Side-chain swaps in a nanobody against a TetR/AcrR family regulator

The target, a TetR/AcrR family transcriptional regulator from Clostridiaceae: MMTMNKRNLQKQRIMRFFIDAAKEIIKTEGIKNITARRVGETAGYSYATIYNYFKDMNTLLTYCAFDFLEDCYEHVITFKDDKWDCKEQLIIYNIEFFKYFAENPEIFKLVYLEDLGKIPEELSKRPSISRLILDNLNESSKKGYLQKNSIDLLLELMGASIHGKLLFYLNRPNENQDLDFVLQVIEKEIEFLLNNNEVKNYE

The starting nanobody (VHH): QVQLQESGGGLVQPGGSLRLSCAASGTIKSFYAMGWYRQAPGKERELVASILLRDTTNYAESVEGRFTISRDNVKNTLYLQMNSLKPEDTAMYYCRDQSTQSWGQGTQVTVSS

Co-folded model of the target and the binder:
């Protein structure tokens, strides 16, 4: 007889198969081609079985979106290097975040453009790029380089800027939006924001 | 993928100069963050100089004013001009591209009388 913990582990494992199948379809075929039938075929299950584990396709896609966000976080955090100063590190994080979604336009659409509805509580507790950026800004302030009262606004401005750049880069391309140009703008904007919020030695 | 090849190391007297080069080849889209590291015997590898895509630079205190990092984006080559060399600068010098997390094989710099 299967225990409650064993039943829960089996459920989680089968849910993982559907999530991974859906993620593969999103990466290779795009979000508009995702259907319960395609996910079931890819996972090796009847597509009706999906609804034994997920309320609807939108719920499944929400799990996929948060998996992709965690994948992006795991990519970006590999660039953490305490030998680089905090400003350089922030520029690197923002550039790698941009590059991840710039190379994966269907993932960007799922994560930021689709109406996913309510977010399950367990997904909102996953590590995030926003926390990584916030931690870096707090460290810079603790070291005396950055004004503490600027941190919340800096976080919001960087987030708004990077997402807006991704939106235009992916959906409204022009000559001013090639990759190298956008990366230079990201660097310049972060330098501008941080330089104007430094603790100055005027004393 | 990306290959980095350093050159320009050697034996030099205190007060002398060397110029290191790091040629990048392979599949690349952008080298937006590059650095020179060094590792002396028995010590950890340290970042000596870094340069970003808009030529923003940073230097370790021990080399500031003596070393200059630069890059040629057309040739995909990173440089380190090392002046006023001291015995303490003796180390294996490594090029790193932060964007691909690639390392070169290193070039030895030895400063001794």
């Amino acid at each position: 007889m299967m225990t409650m913990n064993k039943r829960n582990l089996q459920k989680q494992r089968i849910m993982r198969f559907f999530i991974d199948a859906a993620k593969e379809i999103i990466k290779t075929e795009g979000i508009k081609n995702i259907t319960a039938r395609r996910v079931g075929e890819t996972a090796g299950y009847s597509y009706a079985t999906i609804y034994n584990y997920f309320k609807d396709m939108n719920t499944l896609l929400t799990y996929c979106a948060f998996d992709f966000l965690e994948d992006c976080y795991e990519h970006v955090i590999t660039f953490k290097d305490d030998k680089w100063d905090c400003k350089e590190q922030l520029i690197i994080y923002n550039i790698e975040f941009f590059k991840y979604f710039a190379e994966n336009p269907e993932i960007f659409k799922l994560v930021y453009l689709e109406d996913l509805g309510k977010i399950p509580e367990e997904l909102s507790k996953r590590p995030s790029i926003s926390r990584l950026i916030l931690d870096n800004l707090n460290e810079s302030s603790k070291k005396g380089y950055l004004q503490k009262n600027s941190i919340d606004l800096l976080l919001e401005l960087m987030g708004a800027s990077i997402h807006g750049k991704l939106l235009f880069y992916l959906n409204r391309p022009n000559e001013n939006q090639d990759l190298d140009f956008v990366l230079q703008v990201i660097e310049k904007e972060i330098e501008f924001l941080l330089n104007n919020n430094e603790v100055k030695n005027y004393e | 993928q990306v290959q980095l090849q350093e050159s320009g190391g050697g034996l030099v007297q205190p007060g002398g100069s060397l110029r290191l080069s790091c040629a990048a080849s392979g599949t690349i889209k952008s080298f937006y963050a590059m650095g020179w590291y060094r590792q002396a015997p028995g010590k950890e590898r340290e970042l000596v100089a870094s340069i970003l895509l808009r030529d923003t630079t940073n230097y370790a205190e021990s080399v500031e004013g003596r070393f200059t990092i630069s890059r040629d984006n057309v040739k995909n080559t990173l440089y380190l001009q090392m002046n006023s060399l001291k015995p303490e600068d003796t180390a294996m010098y490594y090029c790193r591209d932060q964007s691909t997390q690639s390392w070169g094989q290193g070039t030895q710099v030895t400063v001794s009388s």

The site is mostly helical. The target offers a hydrophobic patch (Ile91, Ile92, Ile95, Leu183), a loop carrying Trp84, and many acidic residues, including Asp81, Asp85, Glu88, Glu96, Glu187 and Glu191. Numbering runs sequentially along each chain, without an antibody scheme. All structures and effects on binding here are computed, and none has been tested experimentally.

Each variant is built on the best design so far, called the reference, which begins as the starting nanobody. Swapped residues always belong to the binder.

1. Compared with the reference, the binder carrying Tyr32 to Arg (CDR1) and Leu52 to Val (CDR2) shows a large loss of predicted affinity. Tyr32 lies against target Ile92, Ile95 and Leu183 and hydrogen bonds to Glu96, while Leu52 rests on target Glu88, Ile91 and Glu187. The variant has no reliable pose, so poorer hydrophobic packing is only an inference.

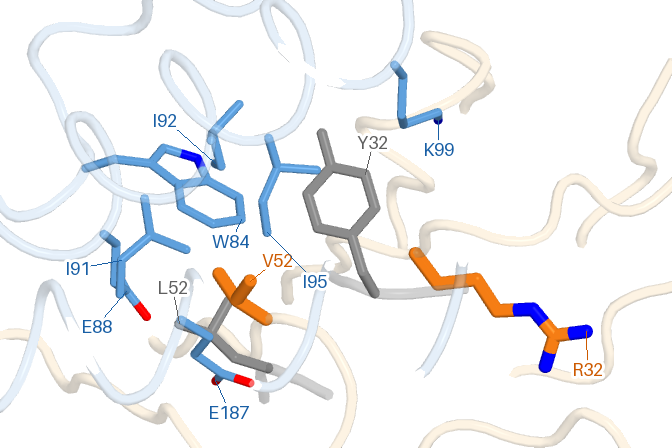
Leu52 to Val and Tyr32 to Arg near target Glu88, Ile91, Ile92 and Ile95, with old side chains gray, new ones orange and target residues blue. In every panel, a dashed line is a polar contact in that particular model; only those that persist from model to model count as bonds in the text.

2. Against the target, the variant with Leu53 to Gly (CDR2) and Gln101 to Met (CDR3) is predicted to perform far worse than the reference. Leu53 meets target Leu183 and Gln184, and Gln101 hydrogen bonds to target Thr78 and touches Phe79. The new contacts are uncertain, but Gly has no side chain to pack and Met lacks the amide, so either could be responsible.

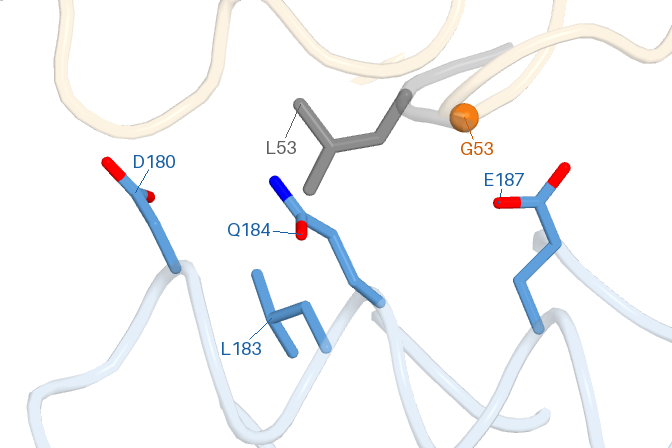
Leu53 to Gly beside target Leu183, Gln184 and Glu187.

3. With Leu53 to Val and Asn58 to Tyr, both in CDR2, modelled binding strength shrinks sharply. The binder cannot be placed with confidence. Val may fall short of the surface Leu53 covers, or the bulky Tyr may disrupt the hydrogen bond from Asn58 to target Asp85.

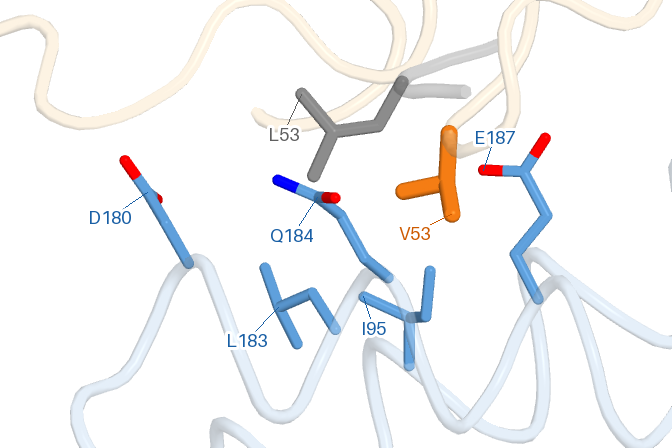
Leu53 to Val, overlaid on the reference pose, near target Leu183, Gln184 and Glu187.

4. Relative to the reference, the binder with Leu53 to Phe and Asn58 to Tyr shows a steep drop in computed affinity. No dependable pose emerges. Phe could crowd target Leu183 and Gln184, but this variant shares Tyr58 with the previous one, so neither isolates the effect of size at position 53.

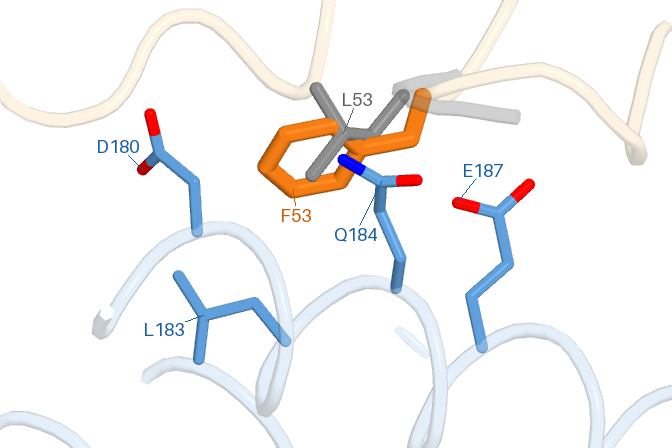
Leu53 to Phe beside target Asp180, Leu183 and Gln184.

5. The variant pairing Leu52 to Val with Arg54 to Phe (CDR2) is expected to perform far worse than the reference. Arg54 lies along target Gln184, Glu187 and Lys188, close to the lysine's like charge. Phe removes that charge, so its ring or the shorter Val52 presumably costs more than is gained, though the pose is too uncertain to tell.

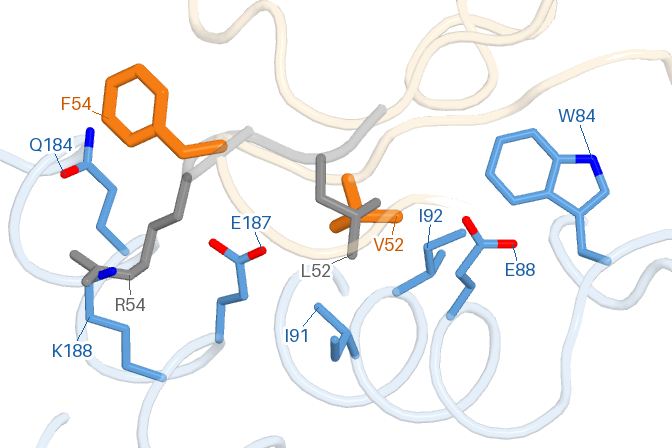
Leu52 to Val and Arg54 to Phe near target Ile91, Glu187 and Lys188.

6. With Asp55 to Gly (CDR2) and Gln98 to Lys (CDR3), predicted binding strength grows. Asp55 has no steady contact, whereas the Gly55 backbone hydrogen bonds to target Glu187. Lys98 keeps the packing against target Trp84 and adds a salt bridge to Asp81. Binder Tyr37 loses touch with target Lys83, as does binder Leu53 with target Leu183. Dropping an acid and adding a base both plausibly suit this acidic site, and the swaps go forward together in the new reference.

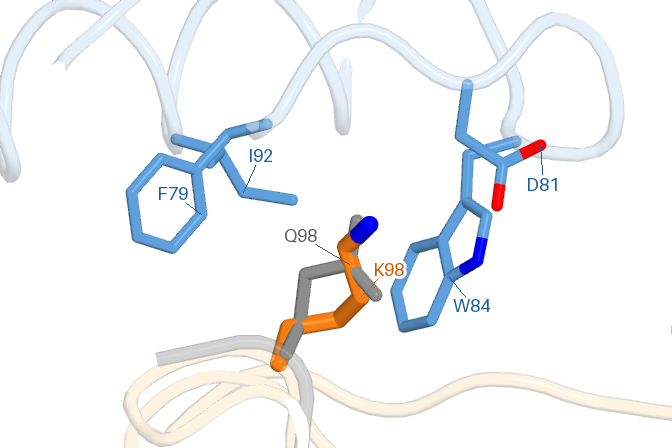
Gln98 to Lys beside target Phe79, Asp81 and Trp84.

7. Next to this reference, the binder carrying Ser30 to Glu (CDR1) and Leu52 to Arg shows a large loss of modelled affinity. In the reference, Ser30 only grazes target Asp180 and Leu183. The variant's placement is unresolved, but Glu may repel that aspartate, and Arg may fit poorly against target Ile91 despite the acids nearby.

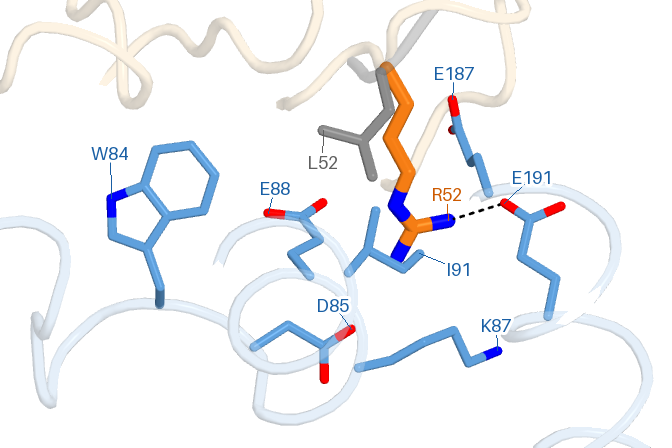
Leu52 to Arg among target Glu88, Ile91 and Glu187.

8. The variant with Ile51 to Tyr (CDR2) and Leu52 to Lys is predicted to fare much worse than the reference. Ile51 hardly reaches target Glu88, so Tyr might act by disturbing the binder's own fold. Lys puts a charge where Leu52 meets target Ile91. Without a trustworthy pose, both explanations are tentative.

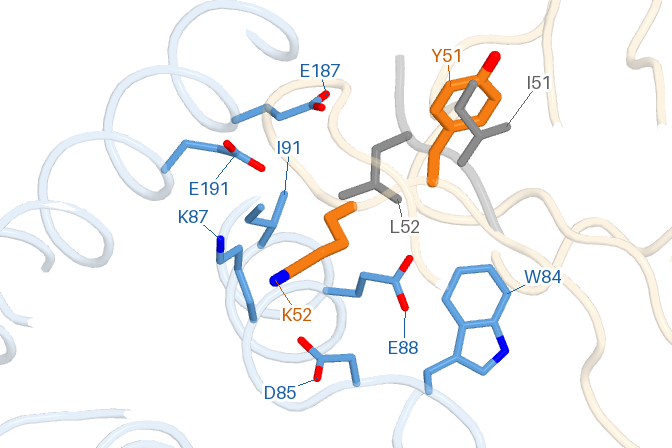
Leu52 to Lys and Ile51 to Tyr, overlaid on the reference pose, near target Glu88, Ile91 and Glu187.

9. For Ser50 to Asn (CDR2) with Leu53 to Val, computed binding strength falls steeply. Ser50 tucks against target Trp84 and hydrogen bonds to Glu88, while Leu53 now rests on target Asp180 and Gln184. The model settles on no clear arrangement, but Asn may be too large, or Val too short.

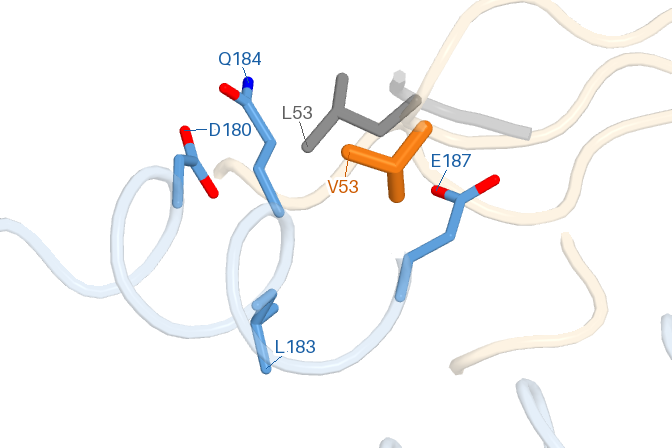
Leu53 to Val beside target Asp180, Gln184 and Glu187.

10. Compared with the reference, the binder with Met34 to Trp (CDR1) and Arg54 to Pro shows far lower predicted affinity. Met34 just brushes target Trp84, and a large ring could strain the binder's interior. Pro could distort the loop where the Arg54 backbone hydrogen bonds to target Glu187. There is no reliable pose for checking either idea.

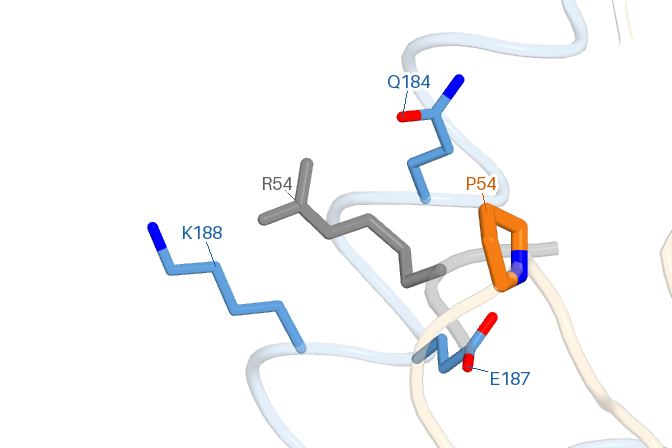
Arg54 to Pro, overlaid on the reference pose, near target Gln184, Glu187 and Lys188.

11. The variant combining Met34 to Tyr and Leu52 to Lys performs far worse than the reference in the model. Its contacts cannot be assigned. It again puts a ring at a position with little target contact and a charge in place of the leucine on target Ile91, and either could do the damage.

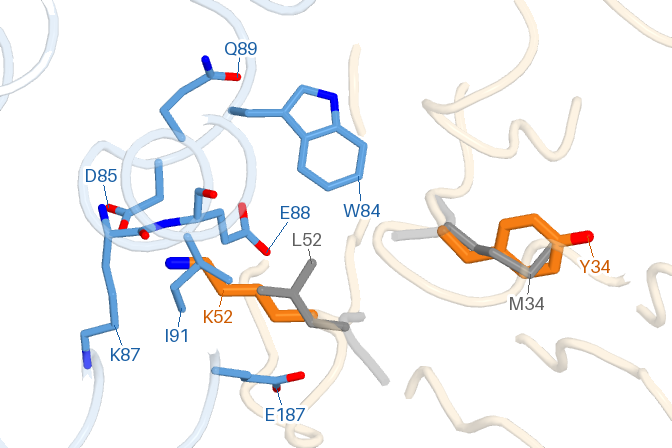
Leu52 to Lys and Met34 to Tyr, overlaid on the reference pose, near target Trp84, Glu88 and Ile91.

12. With Ser50 to Glu and Lys98 to Ala, expected binding strength shrinks greatly. The pose is uncertain, but charge offers a likely reason. Glu50 would face target Glu88, the serine's hydrogen bond partner, and Ala98 cannot form the salt bridge to target Asp81.

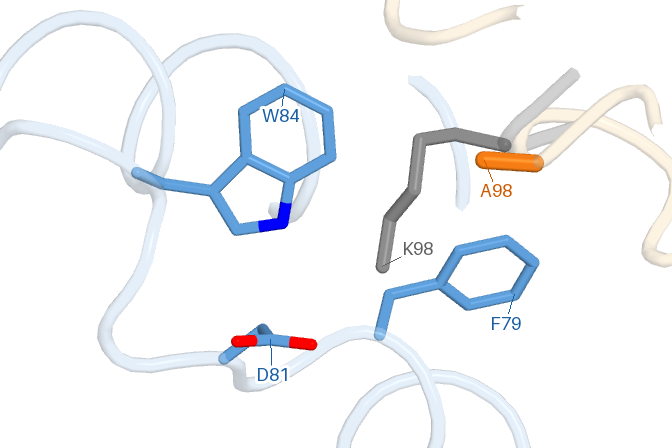
Lys98 to Ala beside target Phe79, Asp81 and Trp84.

13. Relative to the reference, the binder carrying Ser30 to Val and Arg54 to Ala shows a gain in predicted affinity. Val30 turns a glancing contact into packing against target Leu179, Asp180 and Leu183. Ala54 still touches target Gln184, Glu187 and Lys188 and keeps the backbone hydrogen bond to Glu187, without a positive charge beside Lys188. Added packing, reduced repulsion or both may explain the gain, and this becomes the reference.

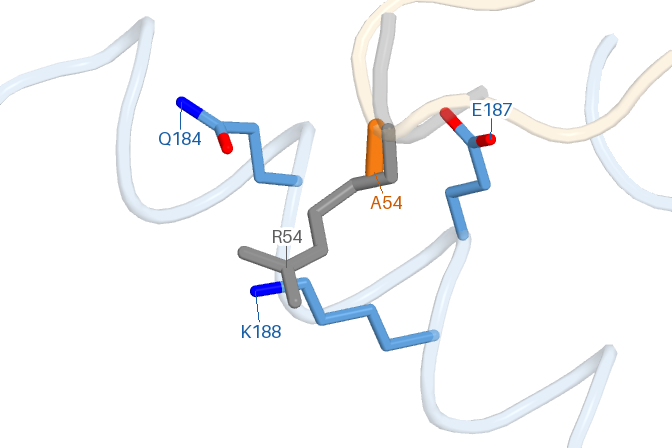
Arg54 to Ala beside target Gln184, Glu187 and Lys188.

14. Against the target, the variant with Thr56 to Val (CDR2) and Asn58 to Arg is computed to perform far worse than the reference. Val56 retains the packing and backbone bond but loses the threonine's side-chain hydrogen bonds to target Glu187 and Glu191. Where Asn58 simply touches target Asp85, Arg forms a salt bridge and also reaches target Glu88. Binder Arg96 gains a salt bridge to target Asp81, and binder Tyr37 again meets target Lys83. The lost hydroxyl may outweigh all this, although Arg58 could carry its own cost.

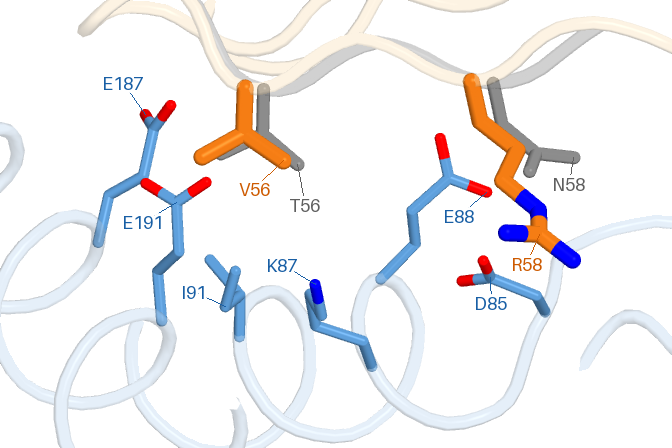
Thr56 to Val and Asn58 to Arg near target Asp85, Glu88, Glu187 and Glu191.

15. For Ile28 to Asp with Lys29 to Ala, both in CDR1, modelled binding strength increases. Neither position has a steady target contact before or after, so the contacts do not explain the result. Both swaps join the reference.

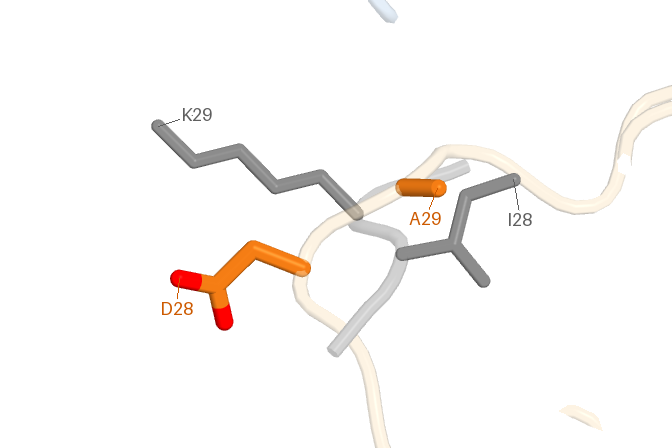
Lys29 to Ala and Ile28 to Asp, with no target residue close enough to draw.

16. Compared with the reference, the binder with Tyr32 to His and Ser50 to Arg shows a large loss of expected affinity. No convincing pose is found. His may cover target Ile92, Ile95 and Leu183 less well or miss Glu96, while Arg may not fit the serine's place beside target Trp84.

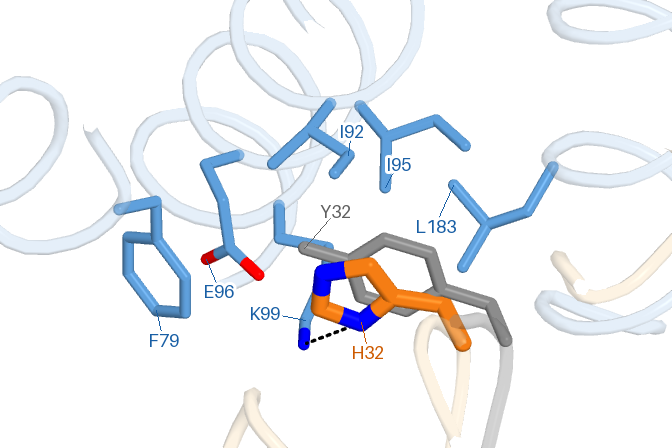
Tyr32 to His among target Ile92, Ile95, Glu96 and Leu183.

The best design overall is variant 15, which is predicted to bind far better than the start. It carries Ile28 to Asp, Lys29 to Ala, Ser30 to Val, Arg54 to Ala, Asp55 to Gly and Gln98 to Lys.

Its sequence: QVQLQESGGGLVQPGGSLRLSCAASGTDAVFYAMGWYRQAPGKERELVASILLAGTTNYAESVEGRFTISRDNVKNTLYLQMNSLKPEDTAMYYCRDKSTQSWGQGTQVTVSS

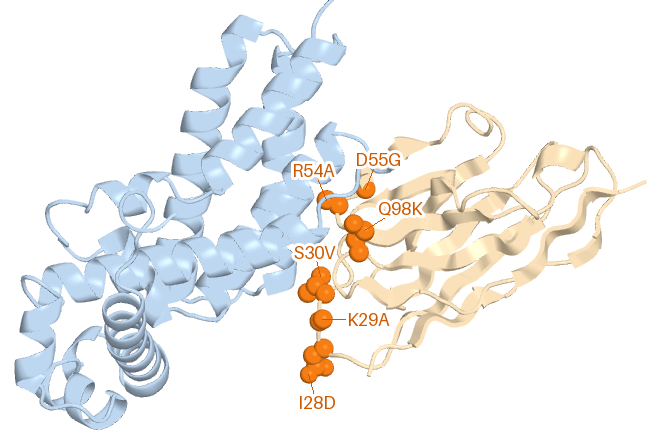
The final complex, with the target pale blue, the binder pale orange and side chains that differ from the start as orange spheres.

For this target, the predictions favor hydrophobic cover for the helices: binder Val30 on target Leu179 and Leu183, binder Tyr32 on target Ile92 and Ile95 with a hydrogen bond to Glu96, and binder Leu52 on target Ile91. Binder Ala33, Tyr37, Leu47, Ser50 and Lys98 surround target Trp84. Polar partners complete that region, with binder Lys98 and Tyr37 engaging target Asp81, binder Ser50 bonding to target Glu88, and binder Gln101 to target Thr78.

In CDR2, they favor a backbone that hydrogen bonds to target Glu187 from positions 53 to 56, with Leu at 53, small neutral residues at 54 and 55, and a hydroxyl at 56 for target Glu187 and Glu191.

They argue against shortening or charging binder Leu52, enlarging Ser50, replacing Tyr32, Leu53 or Thr56, and putting bulky residues at 34 or 58. Positive charge alone is not enough, even on this acidic surface. Since every swap comes paired with another, each single-position preference remains an inference.